# Fitting a nanobody to the helices of a RelE/StbE toxin

How does a binder cover greasy side chains when acidic ones lie right beside them? Nonpolar groups gain from being hidden from water, while a carboxylate is costly to bury without a polar partner. This mixture is the problem posed by a largely helical site on our target, a RelE/StbE family addiction module toxin from Pseudomonadota. Every structure and outcome here is computed, with no confirmation by experiment.

Target sequence: MLVIEWTVHALTDVDNIIDFIFDDNPNAAFEMDLLIHDSVQHLAALPYIGRKGRVENTREYVIHPNYLIIYEIALNHLRILSVLHVRKEYP

Starting binder, a 124-residue nanobody: EVQLVESGGGVVQPGRSLRLSCAASGFTFSGSPMHWVRQAPGKGLEWIGYITPTGSARYNPSLKSLVTISRDDSTNTLYLQMNSLRAEDTAIYYCAKNKPGVFILELTEENFYWGKGTLVTVSS

The two are predicted to dock like this:
Amino acid sequence: MLVIEWTVHALTDVDNIIDFIFDDNPNAAFEMDLLIHDSVQHLAALPYIGRKGRVENTREYVIHPNYLIIYEIALNHLRILSVLHVRKEYP
Amino acid sequence: EVQLVESGGGVVQPGRSLRLSCAASGFTFSGSPMHWVRQAPGKGLEWIGYITPTGSARYNPSLKSLVTISRDDSTNTLYLQMNSLRAEDTAIYYCAKNKPGVFILELTEENFYWGKGTLVTVSS
Repeated sequence: MLVIEWTVHALTDVDNIIDFIFDDNPNAAFEMDLLIHDSVQHLAALPYIGRKGRVENTREYVIHPNYLIIYEIALNHLRILSVLHVRKEYP
Repeated sequence: EVQLVESGGGVVQPGRSLRLSCAASGFTFSGSPMHWVRQAPGKGLEWIGYITPTGSARYNPSLKSLVTISRDDSTNTLYLQMNSLRAEDTAIYYCAKNKPGVFILELTEENFYWGKGTLVTVSS
């Protein structure tokens, strides 16, 4: 099980997503918050279940029809780079 | 066995601040979101907020400016800081943890583990 490393950018992404949902539906925000954190734990155990990302040495894991996690696998770390809406252009 | 023990309640004057603590055991505290909930005399449960494993907190909009939730994973302790207390803040304060696989913010014994609560009385 890899050690989870959250980048500041990824934490900001989560905060923005959750704050957006929370204004209208606190229960849905809580559900999404739990889903994101549970998905990161799952990735730490099975880091290759995501697909190759658009950026070299990154991977994507779809956690919800509308959201995905961008991450990389380092020696002993799972580094969470971004949490994005699936239609959002990146890099 | 999940155990949650609140402390720090008591009688305080209006306008004062108070910090409540919740000692947690029987689960991996650092991996769990944690909640604060209160119940005023004769009223239903009012959700105050939760804090995620990464330390991000979300609050009931009606209480957002009055409270701060924090956690110390090294001591398995959840905190609630309350400022500018008013008589209407008199309540039993509970810490709570959602049961595994429960994603619904419905404040019941079916969905959450609960502490015994700590009483805060705001009185002049």

Residues are numbered sequentially along each chain, without an antibody numbering scheme. Substitutions are always in the binder, whose recognition loops are CDR1, CDR2 and CDR3. Each mutant is made from and compared with the baseline, the best design so far.

## CDR3 and CDR2 along the helices

After N98->F in CDR3, does predicted binding go down?

Result: Yes, it goes down. Binder N98 rests against target F30, but with phenylalanine there is no reliable placement for the nanobody. Two aromatic rings can pair well, yet this spot may lack room for the second.

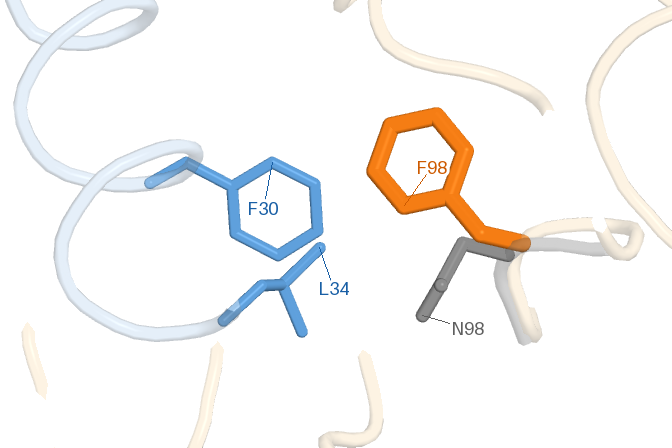
N98->F overlaid on the earlier pose, with the old side chain gray, the new one orange, and target F30 and L34 blue. Throughout, dashed lines are the polar contacts of just the one model drawn; the text follows the consensus of the predictions, so the two can differ.

Is the effect of N98->E on predicted affinity positive, negative, or null?

Result: Negative. The contact with target F30 again gives way to an uncertain pose. A carboxylate is probably a poor neighbor for that ring, especially on an already acidic surface.

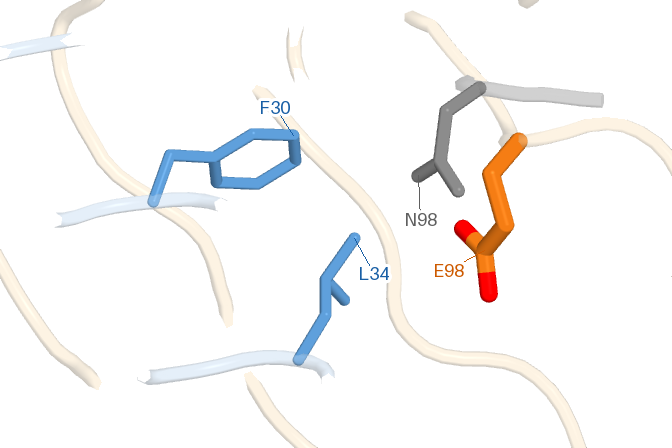
N98->E beside target F30 and L34.

Does F103->P, further along CDR3, improve modelled recognition of the target?

Result: No, recognition is about the same. Binder F103 lies against target E31 and L34, whereas proline only grazes target N27. The pose shifts: binder I104 gains a backbone hydrogen bond to target N27 and contact with F30, binder L105 reaches target P26, and binder T54 leaves target L11. These changes seem to cancel, and the baseline stands.

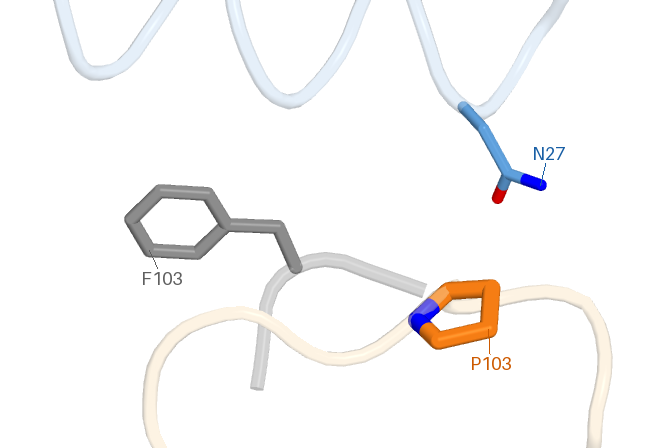
F103->P near target N27, with the old binder overlaid on the new pose.

Does predicted binding fall after R58->L in CDR2?

Result: Yes, it falls. Binder R58 forms salt bridges with target D15 and D19 while leaning on I18 and F22. The mutant has no dependable pose, perhaps because leucine offers the acids nothing.

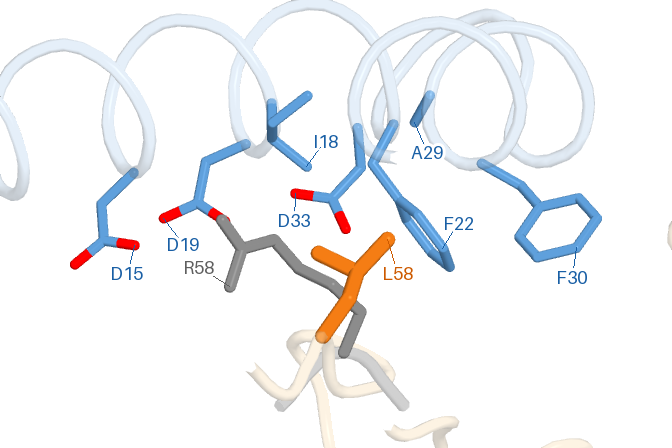
R58->L among target D15, I18, D19 and F22.

Does F103->A raise expected affinity, lower it, or leave it alone?

Result: It raises it, and this mutant becomes the baseline. Alanine keeps the contact with target E31 and gives up L34, while binder R58 loses its salt bridge to target D19. Those losses do not explain the gain, but the ring is evidently dispensable.

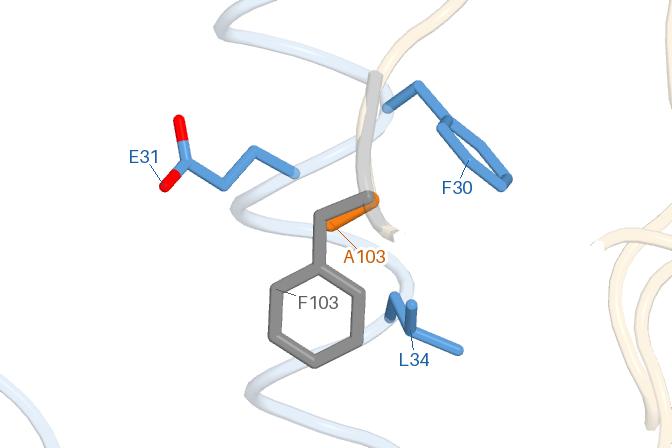
F103->A facing target F30, E31 and L34.

## CDR2 and the neighbors of target F30

Does T52->S in CDR2 confer better predicted recognition?

Result: No, it is essentially unaffected, so we keep threonine. Binder T52 sits against target H37, and serine, a methyl group smaller, merely brushes target D33 and H37. Elsewhere, binder R58 regains its bridge to target D19 and binder P61 leaves target F22.

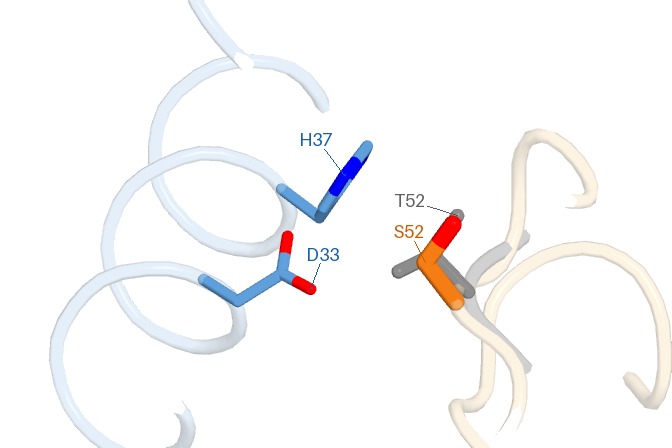
T52->S next to target D33 and H37.

After R58->H, does modelled binding weaken?

Result: Yes, sharply. In this baseline, arginine bridges target D15 and D33 and touches I18 and F22. With histidine the pose is unresolved. Shorter and mostly uncharged, it may be unable to supply an attraction that this baseline needs.

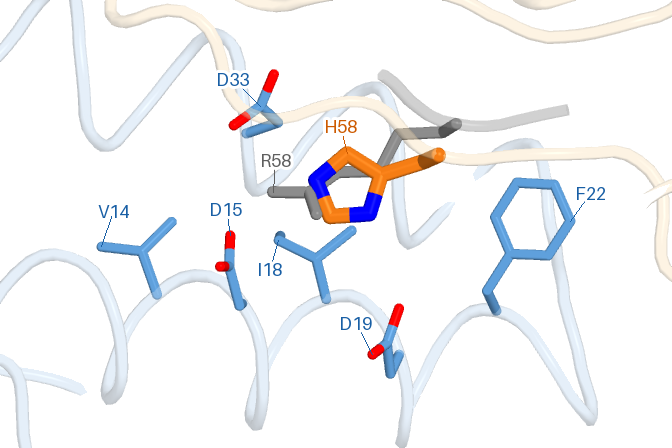
R58->H with target D15, I18, F22 and D33.

Now that the binder carries A103, is the predicted effect of N98->F positive, negative, or null?

Result: Strongly negative. Asparagine still meets target F30, and phenylalanine again leaves no trustworthy pose. Removing bulk elsewhere in CDR3 has not made a ring acceptable here.

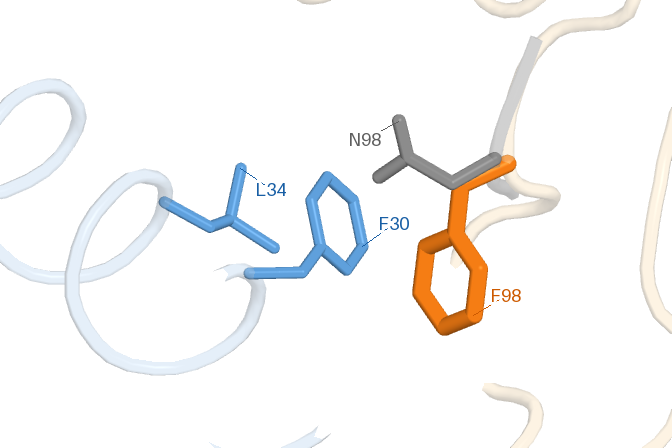
N98->F overlaid on the earlier pose, near target F30 and L34.

Do H35->V in CDR1 and P53->Y in CDR2 together improve computed recognition?

Result: No, recognition is far worse. Binder H35 contacts target F30 and binder P53 contacts target H37, but the double mutant cannot be placed with confidence. Valine might leave a gap, or tyrosine might crowd or reshape the loop; we cannot separate the two.

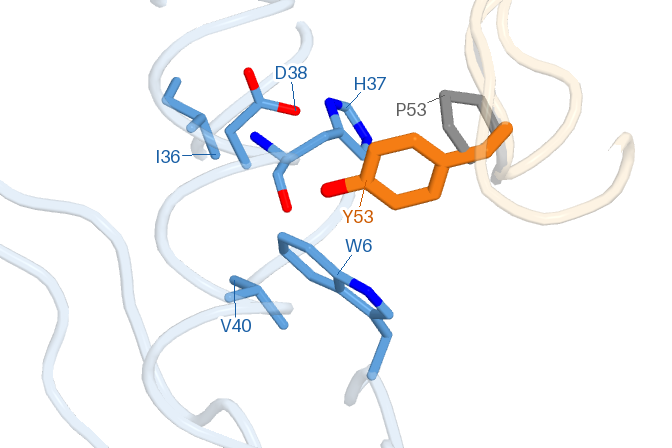
P53->Y overlaid on the earlier pose, near target W6, H37 and D38.

## CDR1 and the helix bearing target H37

Does predicted binding go down when P33->F in CDR1 is paired with A103->S in CDR3?

Result: No, it goes up greatly, and both substitutions enter the baseline. Binder P33 touches target F30 and L34, and phenylalanine extends that coverage to target D33 and H37. Serine, like alanine, meets target E31, while binder L105 loses its packing against target N27. A broad ring lying along the helix is a tempting explanation, though neither substitution is tested alone.

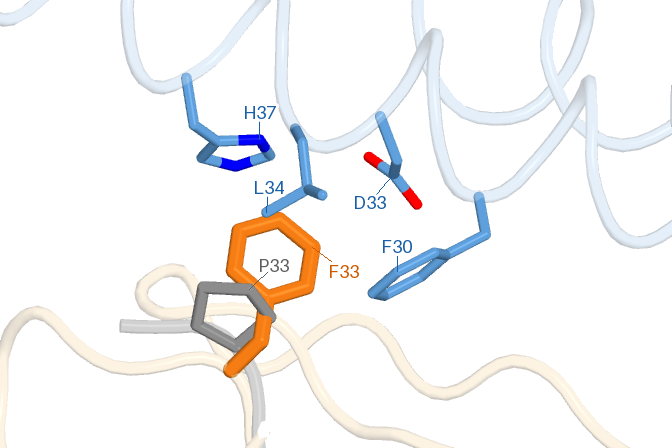
P33->F against target F30, D33, L34 and H37.

Is F33->R positive, negative, or null for expected affinity?

Result: Negative, by a wide margin. The nanobody adopts a different pose, trading the ring's contacts with target F30, D33, L34 and H37 for arginine salt bridges to target D15 and D19. Pairing charges apparently cannot repay the loss of the original fit.

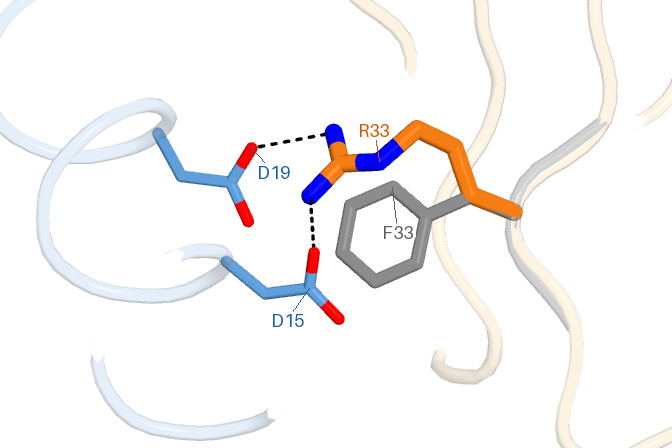
F33->R with target D15 and D19, the old binder overlaid on the new pose.

Does P53->R give better modelled recognition?

Result: No, it worsens greatly. Proline lies against target H37, whereas arginine pairs with target D15 in another binding arrangement. The compact, rigid proline may help CDR2 hold a shape that suits this site.

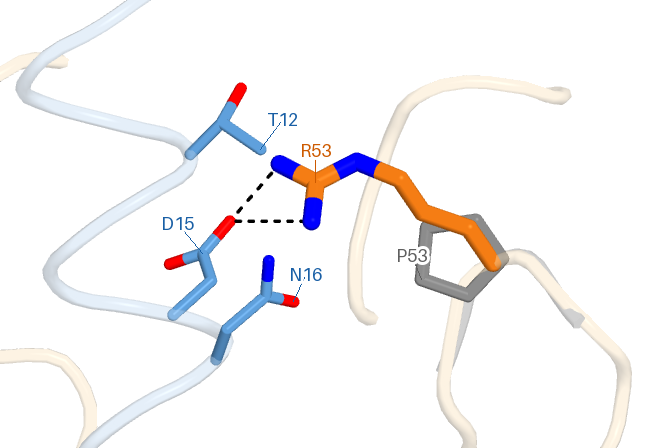
P53->R near target T12, D15 and N16, the old binder overlaid on the new pose.

## CDR2 across the acidic and nonpolar patches

With F33 and S103 in the binder, does R58->L reduce predicted binding?

Result: Yes, severely. Arginine bridges target D15 and D33 and rests on D15 and I18, while leucine again yields no convincing pose. A purely nonpolar side chain seems ill suited between these acids in either background.

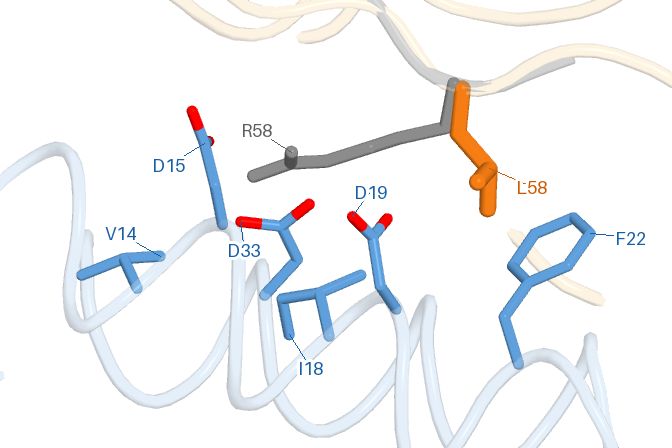
R58->L overlaid on the earlier pose, among target D15, I18, D19 and D33.

Is the joint effect of T54->F and R58->K on computed affinity positive, negative, or null?

Result: Negative. Phenylalanine keeps threonine's contacts with target W6 and L11 and adds H37. Lysine bridges target D15 and D19, where arginine bridges D15 and D33, and it touches I18 and F22. These reasonable contacts do not explain the decline, and either substitution could be responsible.

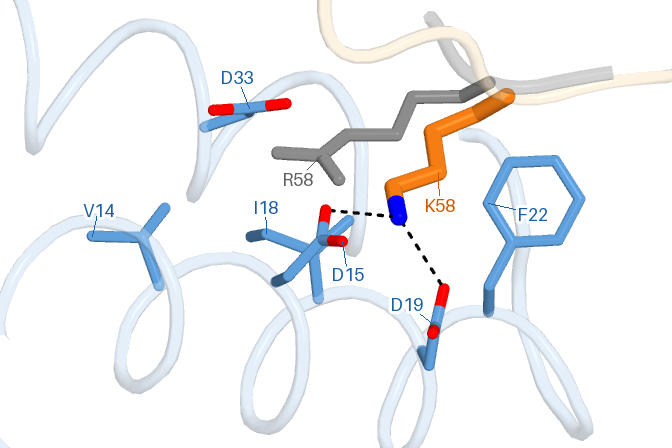
R58->K with target D15, I18, D19, F22 and D33.

Does T52->N improve predicted recognition?

Result: No, it becomes much worse. Threonine's contact with target H37 is replaced, in a different pose, by packing and a hydrogen bond with target D19. Since serine is tolerated in an earlier baseline, the position may prefer a small hydroxyl side chain to a longer amide.

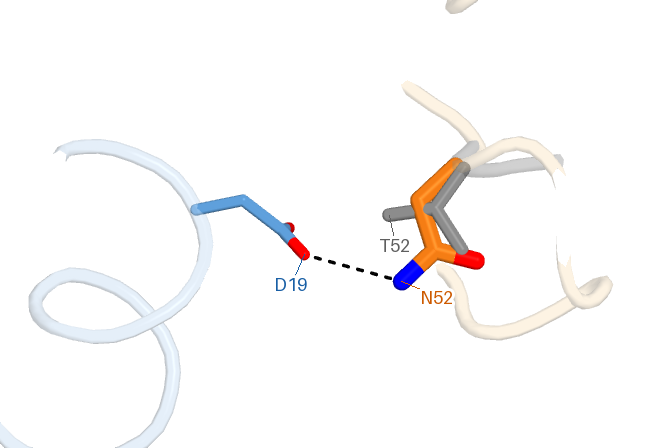
T52->N beside target D19, the old binder overlaid on the new pose.

On the present baseline, does modelled binding drop after R58->H?

Result: No, it stays about level, and arginine is retained. Histidine gives up the salt bridges to target D15 and D33, but lies against I18 and F22 and hydrogen-bonds to D19. Recall how costly this substitution is before the binder gains F33 and S103. That pair may steady the interface enough to make the bridges less important.

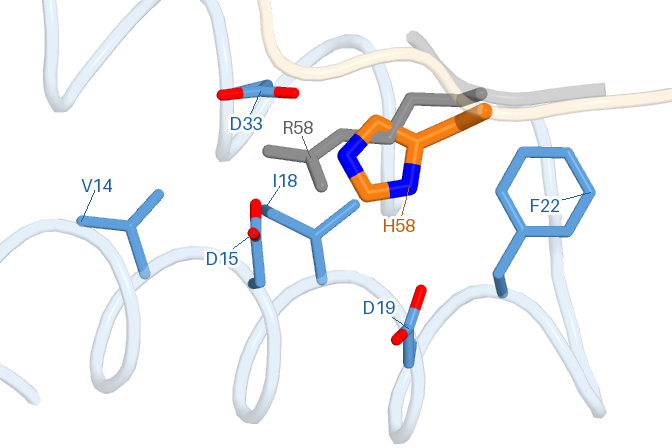
R58->H facing target I18, D19 and F22.

Does Y50->Q help expected affinity, hurt it, or make no difference?

Result: It hurts a great deal. Binder Y50 presses on target F30 and D33 and hydrogen-bonds to D33; with glutamine, the pose is in doubt. Glutamine can form hydrogen bonds too, so the ring's shape and reach probably matter.

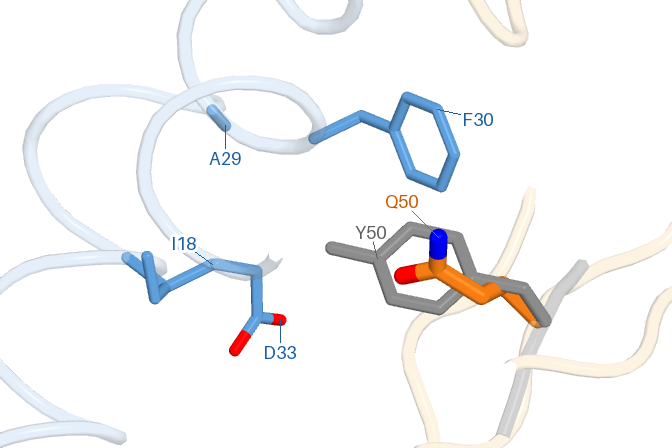
Y50->Q overlaid on the earlier pose, near target I18, A29, F30 and D33.

## The loops around target E31 and L34

Does S103->K confer improved recognition in the prediction?

Result: Yes, recognition improves, and lysine joins the baseline. Serine touches only target E31, while lysine also reaches L34, and binder L105 gains contact with target P26. A flexible chain may fit here more easily than the original phenylalanine, which touches the same two residues. Positive charge near E31 could also help, although no salt bridge is modelled.

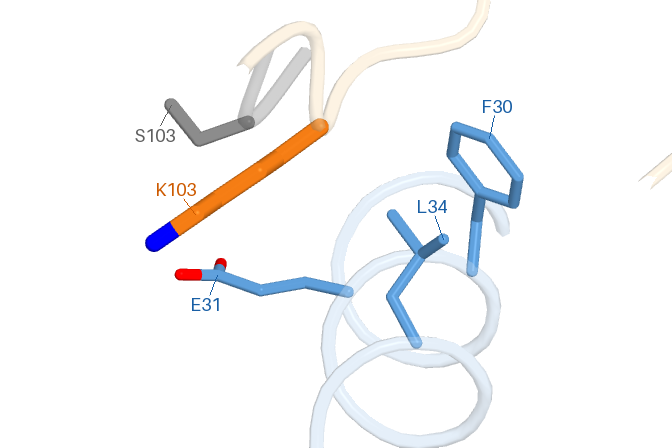
S103->K alongside target F30, E31 and L34.

After F33->L together with T52->Y, does predicted binding go down?

Result: Yes, steeply. Of the phenylalanine's contacts, leucine keeps only target F30. Tyrosine touches target L34 as well as threonine's partner H37, and hydrogen-bonds to the backbone and side chain of target D33. The pose shifts, and binder T54, R58 and N98 lose their packing against target L11, D15 and F30, respectively. A ring supplied from CDR2 seems not to replace the one in CDR1, though the blame cannot be assigned to either substitution alone.

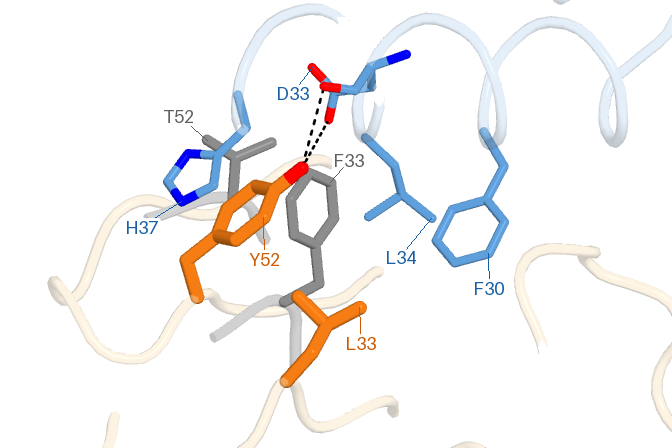
F33->L and T52->Y around target F30, D33, L34 and H37.

## The whole interface

The best design of the series differs from the start by P33->F and F103->K. Its predicted binding is far better, and its interface is modelled with confidence.

Final sequence: EVQLVESGGGVVQPGRSLRLSCAASGFTFSGSFMHWVRQAPGKGLEWIGYITPTGSARYNPSLKSLVTISRDDSTNTLYLQMNSLRAEDTAIYYCAKNKPGVKILELTEENFYWGKGTLVTVSS

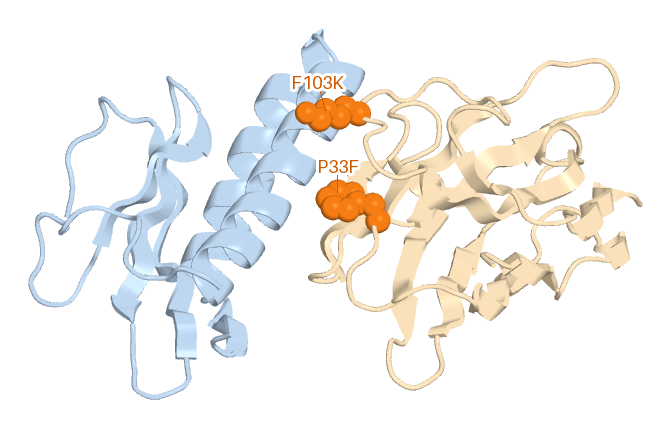
The final complex, with the target pale blue, the binder pale orange, and the side chains from P33->F and F103->K as orange spheres.

So what does this target want from a binder? The predictions favor aromatic cover over the helix carrying target F30, D33, L34 and H37. Binder F33 spans that stretch, and binder Y50 offers both a ring to target F30 and a hydrogen bond to D33. Binder H35 and N98 also surround target F30, and at position 98 the modest, neutral amide is preferred to phenylalanine or glutamate.

In CDR2, the predictions favor compact residues near target H37: threonine or serine at binder position 52, and proline at 53. Binder position 58 calls for a polar partner for the target's acids. Arginine is the most dependable, while histidine matches it in only one of two backgrounds. In CDR3, position 103 is more permissive, with alanine favored over phenylalanine and lysine over serine. Binder W47 and P61 on target F22, and binder I104 and L105 around target N27, add contacts, but no mutant tests them directly.

The predictions argue against leucine at binder position 58, glutamine at 50, asparagine at 52, and arginine at 33 or 53. Those arginines do find salt bridges, but in different and much less favorable poses. On this mixed surface, positive charge is favored where it can meet an acid while leaving the nonpolar packing in place.